# Nanobody mutations against an EthD family reductase

The target, an EthD family reductase from Sphingomonadales: MATISVIYPQGEQAEFDFEYYQSQHLPLLTQRWGPMLAGVEALRGTATPDGREAPYLAIALLRFTSIEALKAATGGEHAAEIFADIPKFTNVRPIVQINEQVPYPARPRGLSA

The starting nanobody, numbered sequentially along its chain: QVKLEESGGGLVQAGRSLRLSCAASEHAFNAPLMGWFRQAPGKERESVAVIVTDFGFTSYADSVKGRFTISRDNAKKTLYLQMNSLKPEDTAVYYCAAQDMRYREFNSWGQGTQVTVSS

Modelled complex:
């Protein structure tokens, strides 16, 4: 239930190599942290709903199987390798935080007589 | 003038400790990666310790794990290498280095400081 979000802000001089990210960085991350991950979502920013430039170039959500798995990953030998790869594909310094899921019902419960 | 400047090298007996310092410019100190490298005579330069500056993730060469510690002082803009249990094999010129965003390798280097470990 623990998630790391890695958010790359848009900027005037921002560069981001999505080909390297998709073909090199994401595979590295899943190869090293795969046993501890429940899922990875990588999102490319396209626009705001009113058609303006997206404020974030990319967002990654790294869902871990538990908070213990997250701590093992970030405190383990591969964290430096994964984060040291970032300068190879972007000049944007990411915003990184740990999150917990906010639970809610999947749909409203119906009423029937 | 210089962006990275090492100090603290010298002659030391095996088994003793030494702490290296690297004074860094604001730009170099704010790089996403900093590290210590070393080069012995006739050998290629090798990575000793690397730190991911934003979160403090570190990695070490196998030959120095458990003996060397990389750290930073943000107020002084200084990178450190604490070297314990020194061996004659640790004799080398030690370099402080930084790697900016969009570089595939470390791109800023100090002039180096000599460490000599006598047996």
């Amino acid at each position: 239930m623990a998630t790391i979000s890695v958010i790359y802000p848009q900027g005037e001089q921002a560069e981001f190599d999505f080909e390297y990210y998709q073909s090199q960085h994401l595979p590295l991350l899943t190869q090293r942290w795969g046993p501890m991950l429940a899922g990875v979502e990588a999102l490319r920013g396209t626009a705001t709903p009113d058609g303006r430039e997206a404020p974030y170039l990319a967002i990654a959500l790294l869902r871990f199987t538990s908070i213990e798995a997250l701590k093992a990953a970030t405190g383990g030998e591969h964290a430096a390798e994964i984060f040291a790869d970032i300068p190879k594909f972007t000049n944007v310094r990411p915003i990184v935080q740990i999150n917990e899921q906010v639970p809610y019902p999947a749909r409203p419960r119906g009423l029937s007589a | 003038q210089v962006k990275l400047e090492e100090s603290g090298g010298g002659l030391v007996q095996a088994g003793r400790s030494l702490r290296l310092s690297c004074a860094a410019s604001e730009h170099a100190f704010n790089a996403p990666l900093m590290g210590w490298f070393r080069q012995a005579p006739g050998k290629e330069r090798e990575s000793v310790a690397v730190i991911v500056t934003d979160f403090g993730f570190t990695s070490y060469a196998d030959s120095v794990k458990g003996r060397f510690t990389i750290s930073r002082d943000n107020a002084k803009k200084t990178l450190y290498l604490q070297m314990n249990s020194l061996k004659p094999e640790d004799t080398a010129v030690y370099y402080c280095a930084a790697q900016d965003m969009r570089y595939r390798e470390f791109n800023s280097w100090g002039q180096g400081t000599q460490v000599t470990v006598s047996s």

All structures and binding outcomes here are computed predictions, and none has been checked by experiment.

## The CDR3 loop

Q: In the binder's CDR3, Asp100 grazes the target's Pro87 and Arg104 rests against its Lys88. What does D100E/R104L do?

A: The mutant underperforms in silico, falling far below the parent sequence (the best design so far, here the starting one). No reliable pose emerges. Glutamate keeps the charge at 100, so losing arginine's long, polar side chain may be the greater disturbance.

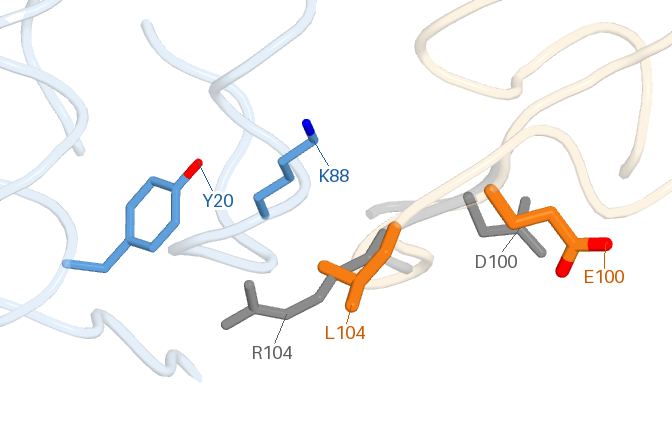
R104L and D100E near the target's Tyr20 and Lys88, with old side chains in gray, new ones in orange and target residues in blue. Here and below, any dashes link polar atoms that lie close in one sampled model; a bond that most other predictions lack is treated as absent in the text.

Q: Binder Met101 lies against the target's Pro87, Asn91 and Val92, while Arg102 skims Pro87 and Asn91. How does M101S/R102Q fare?

A: It underperforms badly in silico and cannot be placed with confidence. Serine is probably too small and polar to cover the patch that methionine occupies.

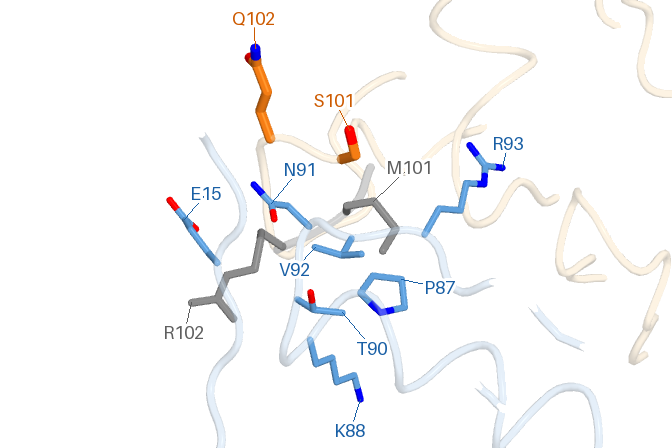
M101S and R102Q, laid onto the parent's pose, by the target's Pro87, Asn91 and Val92.

## CDR2 and its neighbors

Q: What about D54N/R102L, where binder Asp54 forms a salt bridge with the target's Arg93 and Arg102 lies at the edge of the contact?

A: This mutant underperforms by a wide margin in silico, with no trustworthy pose. Asparagine has aspartate's shape without its charge, which suggests the salt bridge matters, though R102L may contribute.

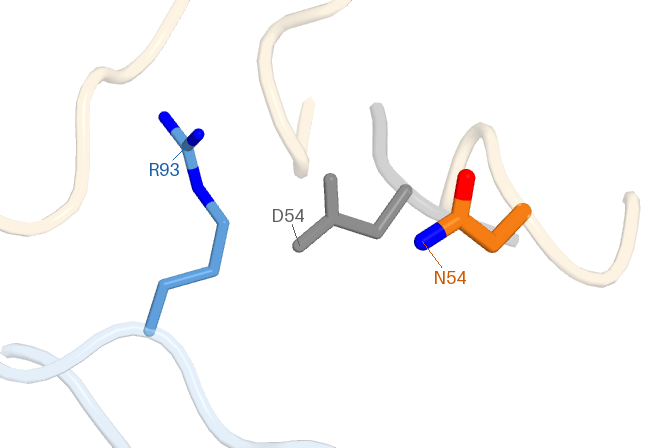
D54N beside the target's Arg93.

Q: D54Q/S59P replaces the same aspartate, along with a binder serine that just reaches the target's Ala80. What follows?

A: In silico it underperforms heavily, and its placement is uncertain. Glutamine cannot form the salt bridge, and proline, which lacks a backbone NH, may distort the end of CDR2.

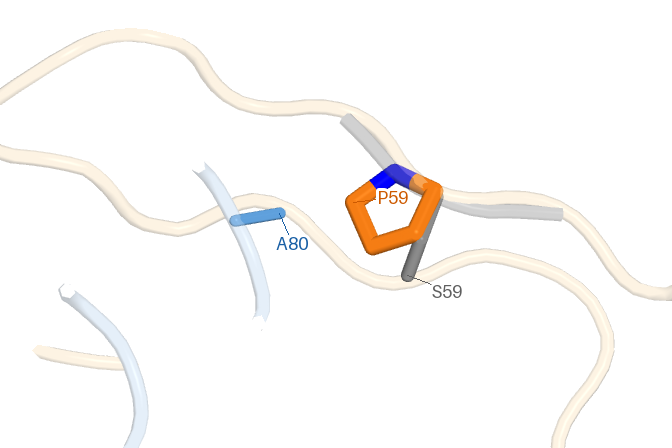
S59P, laid onto the parent's pose, near the target's Ala80.

Q: In CDR1, binder Leu33 touches the target's Ala84; in CDR2, Phe57 covers its Thr74, Ala79, Ala80 and Phe83. What is the effect of L33I/F57W?

A: The mutant far outperforms the start in silico and becomes the parent sequence. Trp57 meets the same residues, and its broader ring plausibly covers this alanine-rich helical surface more fully. Ile33 adds a contact with Pro87.

Elsewhere, binder Ser59 settles against Ala80, Gln99 meets Pro87, and Glu105 forms a salt bridge with Lys88, while Ala31 and Thr53 lose hydrogen bonds to Arg93. The gain belongs to the pair of mutations.

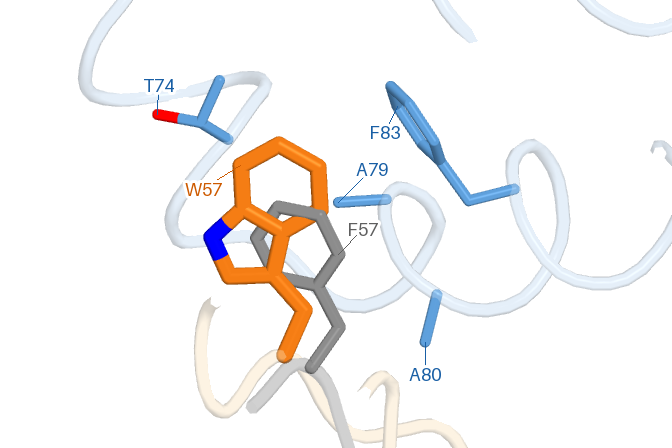
F57W against the target's Thr74, Ala79, Ala80 and Phe83.

## The target's helical face and Asn91 loop

Q: Binder Val52 sits on the target's Ala80 and Phe83, and Met101 now spans its Ile86, Pro87, Asn91, Val92 and Arg93. How does V52I/M101I compare?

A: It underperforms sharply in silico. Ile52 also reaches Ala84, but Ile101 gives up Ile86 and Pro87, and a salt bridge from binder Arg104 to target Asp17 disappears. Position 52 may be crowded, or the shorter side chain at 101 may leave a gap that nothing else fills.

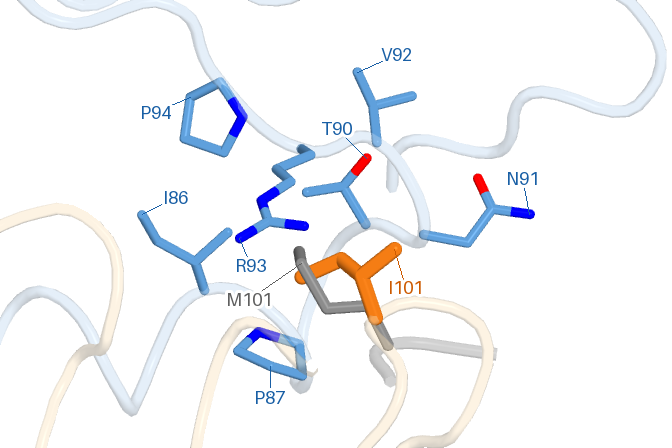
M101I among the target's Ile86, Pro87, Asn91, Val92 and Arg93.

Q: What happens with Q99M/M101D, which changes that methionine and a binder glutamine resting on the target's Pro87?

A: The pair underperforms severely in silico, yielding no dependable pose. Aspartate probably pays a high price for shedding water against the nonpolar Ile86, Pro87 and Val92.

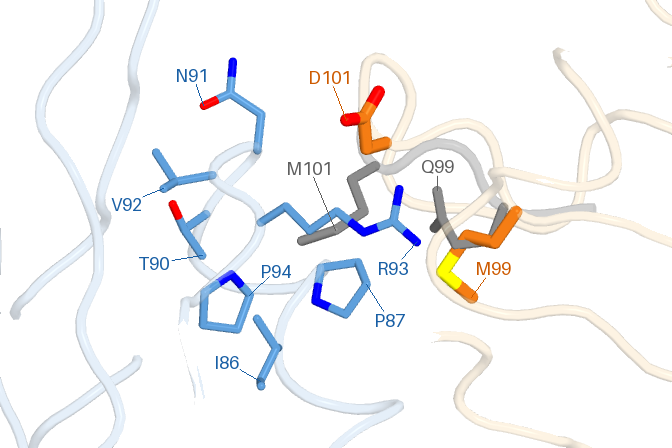
M101D and Q99M by the target's Ile86, Pro87 and Val92.

Q: Binder Pro32 leans on the target's Arg93, which Met101 also touches. Where does P32Q/M101Q land?

A: It lands far below the parent sequence, underperforming in silico. Gln32 keeps the Arg93 contact and binder Thr53 regains its hydrogen bond there, but Gln101 touches only Asn91 and the Glu105 salt bridge is lost. Glutamine is about as long as methionine, so the patch seems to need nonpolar character.

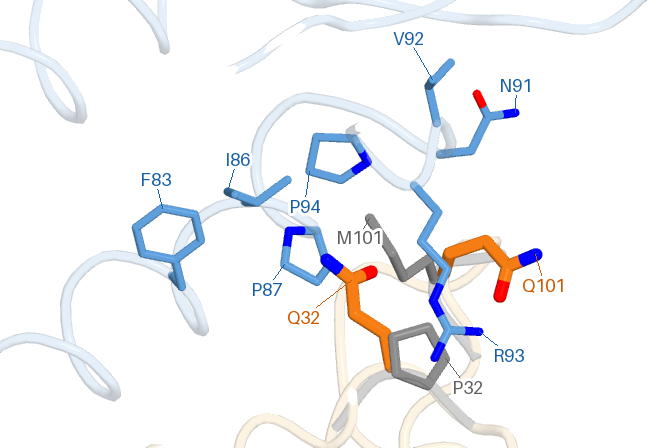
M101Q and P32Q near the target's Pro87, Asn91 and Arg93.

Q: P32L/D54Q alters two binder contacts with the target's Arg93, the proline's packing and the aspartate's salt bridge. What results?

A: The mutant underperforms greatly in silico. Leu32 shifts to Pro87, and Gln54 only brushes Arg93 and Pro94. Binder Trp57 and Ser59 come off Ala80, and Asp62 ends up near the target's like-charged Glu77. A weaker hold on Arg93 may let the whole nanobody slip.

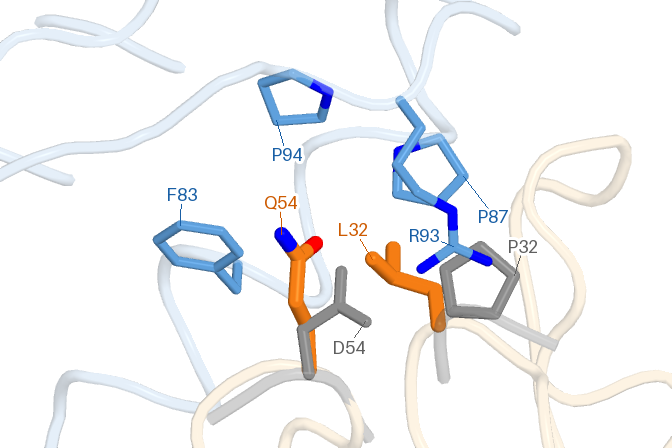
P32L and D54Q near the target's Pro87, Arg93 and Pro94.

Q: Binder Ser59 contacts the target's Ala80, while Tyr103 hardly reaches its Pro87. How does S59I/Y103M do?

A: It underperforms in silico, and the drop is large. Ile59 touches Ala80 and Glu81, and Met103 makes no lasting contact. These changes do not readily explain the result.

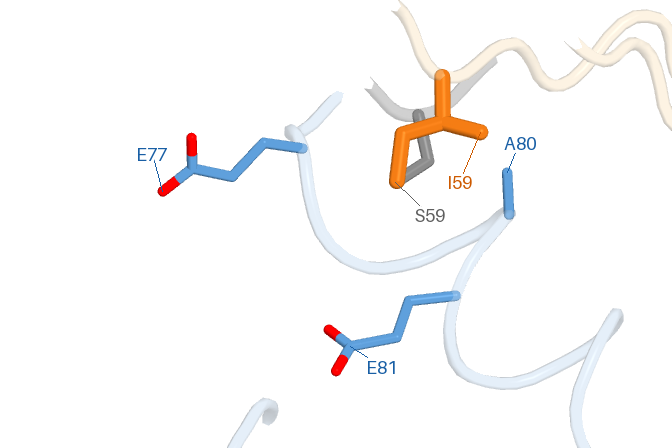
S59I beside the target's Glu77, Ala80 and Glu81.

## Around the target's Arg93 and Lys88

Q: With binder Pro32 on the target's Arg93 and Val52 on its Ala80 and Phe83, what does P32S/V52T bring?

A: In silico the mutant underperforms by a long way, and no convincing pose appears. Threonine resembles valine in shape but presents a hydroxyl to a nonpolar surface, while serine may loosen CDR1.

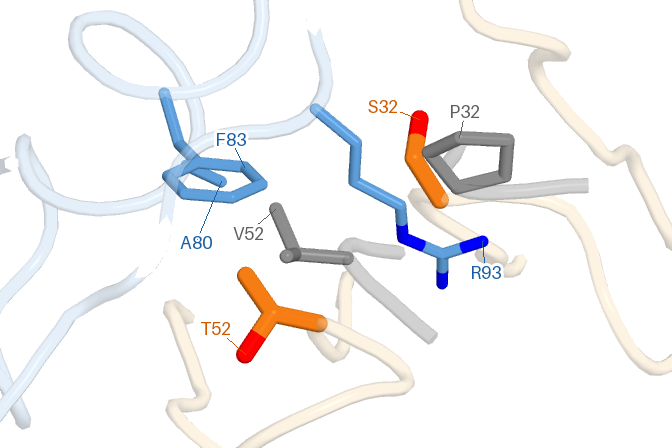
V52T and P32S by the target's Ala80, Phe83 and Arg93.

Q: And P32R/E105Q, which replaces the binder proline on the target's Arg93 and the glutamate paired with its Lys88?

A: It underperforms steeply in silico, without a settled pose. Both mutations make the binder more positive near positive target residues, so repulsion and the missing salt bridge are plausible causes.

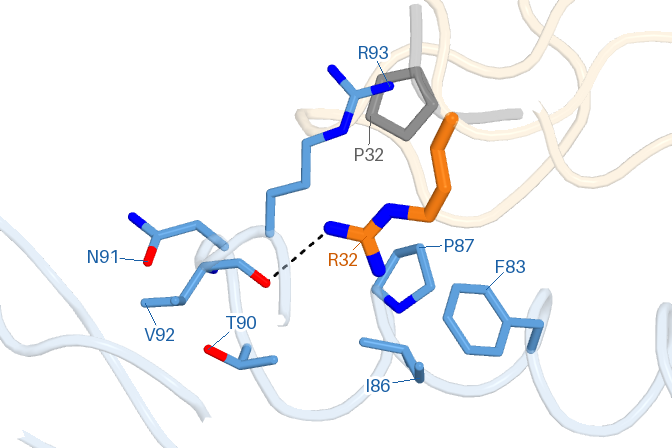
P32R near the target's Phe83, Pro87 and Arg93.

Q: Binder Pro32 touches only the target's Arg93, whereas Met101 stretches from its Ile86 to Arg93. How does P32W/M101I turn out?

A: This mutant outperforms the parent sequence in silico and takes its place. Trp32 lies against Phe83, Ile86, Pro87, Arg93 and Pro94, and hydrogen-bonds to the backbone of Phe83. Ile101 keeps Pro87, Asn91, Val92 and Arg93. Binder Thr53 again bonds to Arg93 and Arg102 meets Asn91, although Ile33 leaves Pro87.

M101I also appears in the weaker V52I/M101I mutant, so its partner matters. Tryptophan may fill the space by Ile86 that methionine vacates.

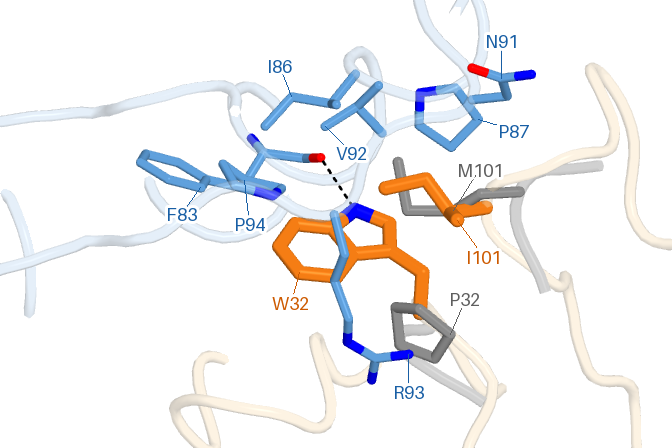
M101I and P32W among the target's Phe83, Ile86, Pro87, Arg93 and Pro94.

Q: Binder Ile33 touches the target's Ala84, and Arg104 both lies against its Lys88 and hydrogen-bonds with it through the backbone. What does I33L/R104K change?

A: It outperforms in silico and is carried forward as the parent sequence. Leu33, the original residue, still touches Ala84, while Lys104 keeps the hydrogen bonds but loses the packing. The contacts offer no clear reason for the gain, though the reversion shows that a Trp57 design can do well without Ile33.

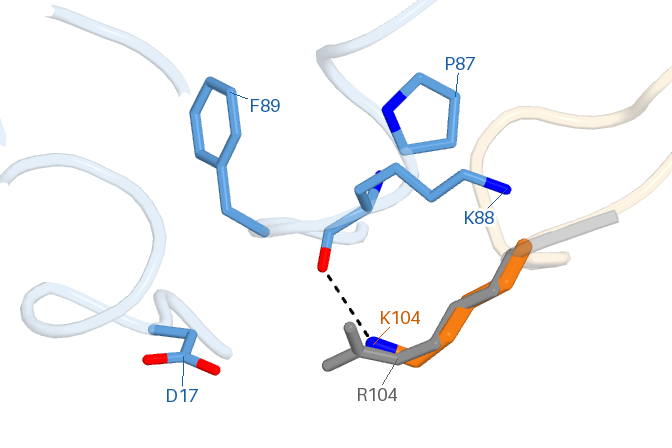
R104K by the target's Asp17, Pro87 and Lys88.

## The CDR2 tip and the CDR3 flank

Q: Binder Phe55 rests on the target's Phe83 and Val96, and Gln99 now only skims its Pro87. What comes of F55M/Q99A?

A: The mutant underperforms in silico. Met55 reaches the same residues, Ala99 has no steady contact, and binder Lys104 loses a backbone hydrogen bond to Lys88. A flat ring may fit better at 55, or Gln99 may help shape CDR3.

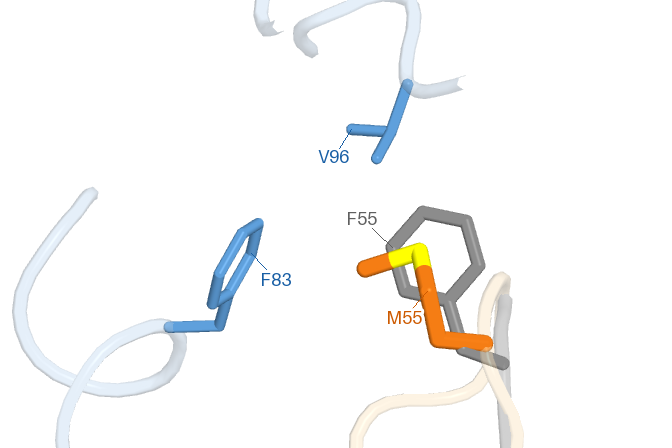
F55M against the target's Phe83 and Val96.

Q: F55I/R102Y changes that phenylalanine and the binder arginine lying on the target's Asn91. How does it compare?

A: It underperforms in silico by a large margin. Both new residues retain their partners, but binder Trp57 leaves Ala80 and touches the target's Ile4. A branched side chain at 55 may shift the way CDR2 sits.

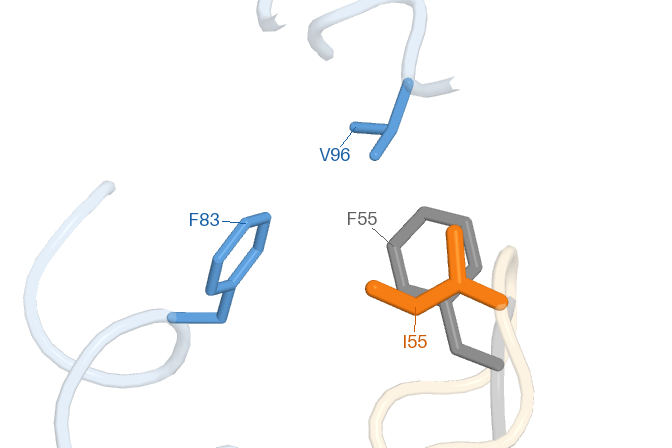
F55I against the target's Phe83 and Val96.

Q: Binder Leu33 meets the target's Ala84, and Lys104 hydrogen-bonds with its Lys88. What is the result of L33V/K104W?

A: The pair underperforms drastically in silico. Val33 stays on Ala84, and Trp104 lies against Lys88 but loses the hydrogen bond to that residue's backbone. Binder Gln99 gains Pro87 as Ile101 leaves Asn91. The bulky ring may displace CDR3, or valine may be too short.

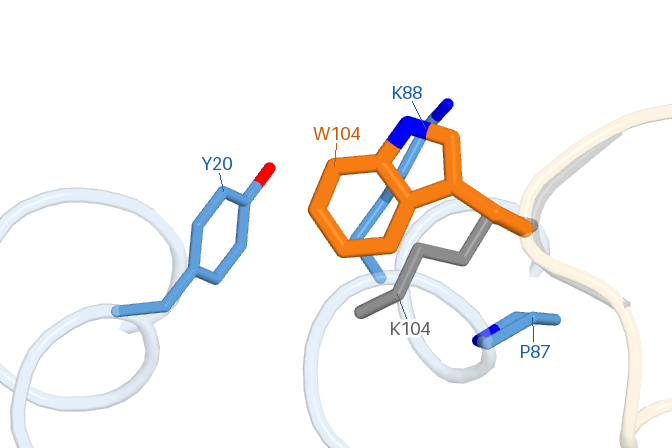
K104W near the target's Tyr20, Pro87 and Lys88.

Q: Binder Asp54 pairs with the target's Arg93, and Tyr103 grazes its Pro87. How does D54I/Y103D fare?

A: It underperforms in silico, so the parent sequence stays. Asp103 remains peripheral, Ile54 makes no stable contact, and binder Ala31 and Thr53 lose their hydrogen bonds to Arg93. Aspartate probably helps hold the arginine in place for those neighbors.

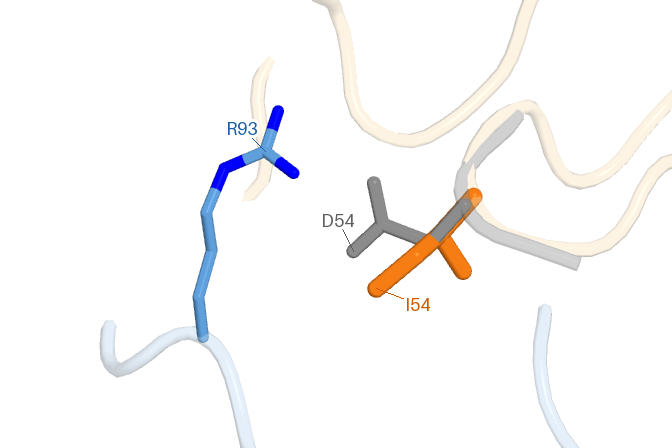
D54I beside the target's Arg93.

## What the target wants from a binder

The best design carries P32W/F57W/M101I/R104K. It far outperforms the start in silico, and its interface is predicted with confidence.

Final sequence: QVKLEESGGGLVQAGRSLRLSCAASEHAFNAWLMGWFRQAPGKERESVAVIVTDFGWTSYADSVKGRFTISRDNAKKTLYLQMNSLKPEDTAVYYCAAQDIRYKEFNSWGQGTQVTVSS

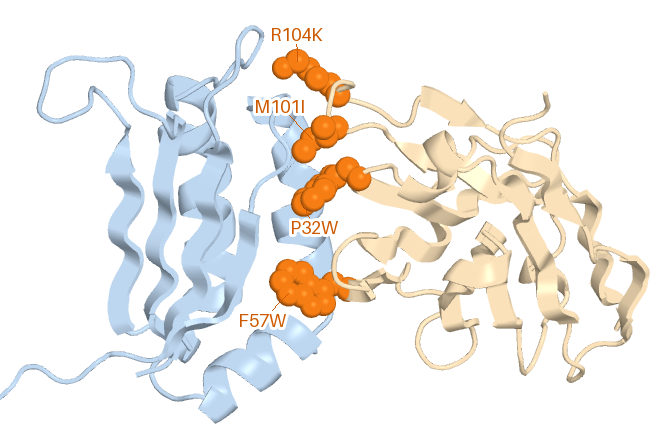
The final complex, with the target in pale blue, the binder in pale orange and side chains that differ from the start as orange spheres.

Mutations were always made in pairs, so preferences at single positions are inferences. The predictions favor a polar network around the target's Arg93, built from the binder's Asp54, Thr53 and the backbones of Asn30 and Ala31. Every mutant that replaces Asp54 underperforms.

They also favor nonpolar cover for the target's helical face and adjoining loop. Binder Trp57 lies over Thr74, Ala79, Ala80 and Phe83, and Trp32 bridges from Phe83 to Pro94. Val52 and Leu33 fill in by Ala80 and Ala84, Phe55 meets Phe83 and Val96, and position 101 suits methionine or, alongside Trp32, isoleucine. At the rim, binder Lys104 hydrogen-bonds with Lys88, and framework Lys65 pairs with the target's Glu77.

The predictions disfavor polar or charged residues at binder position 101, replacing Val52 or the ring at 55, added positive charge near the target's Arg93 and Lys88, and leucine or tryptophan at binder position 104.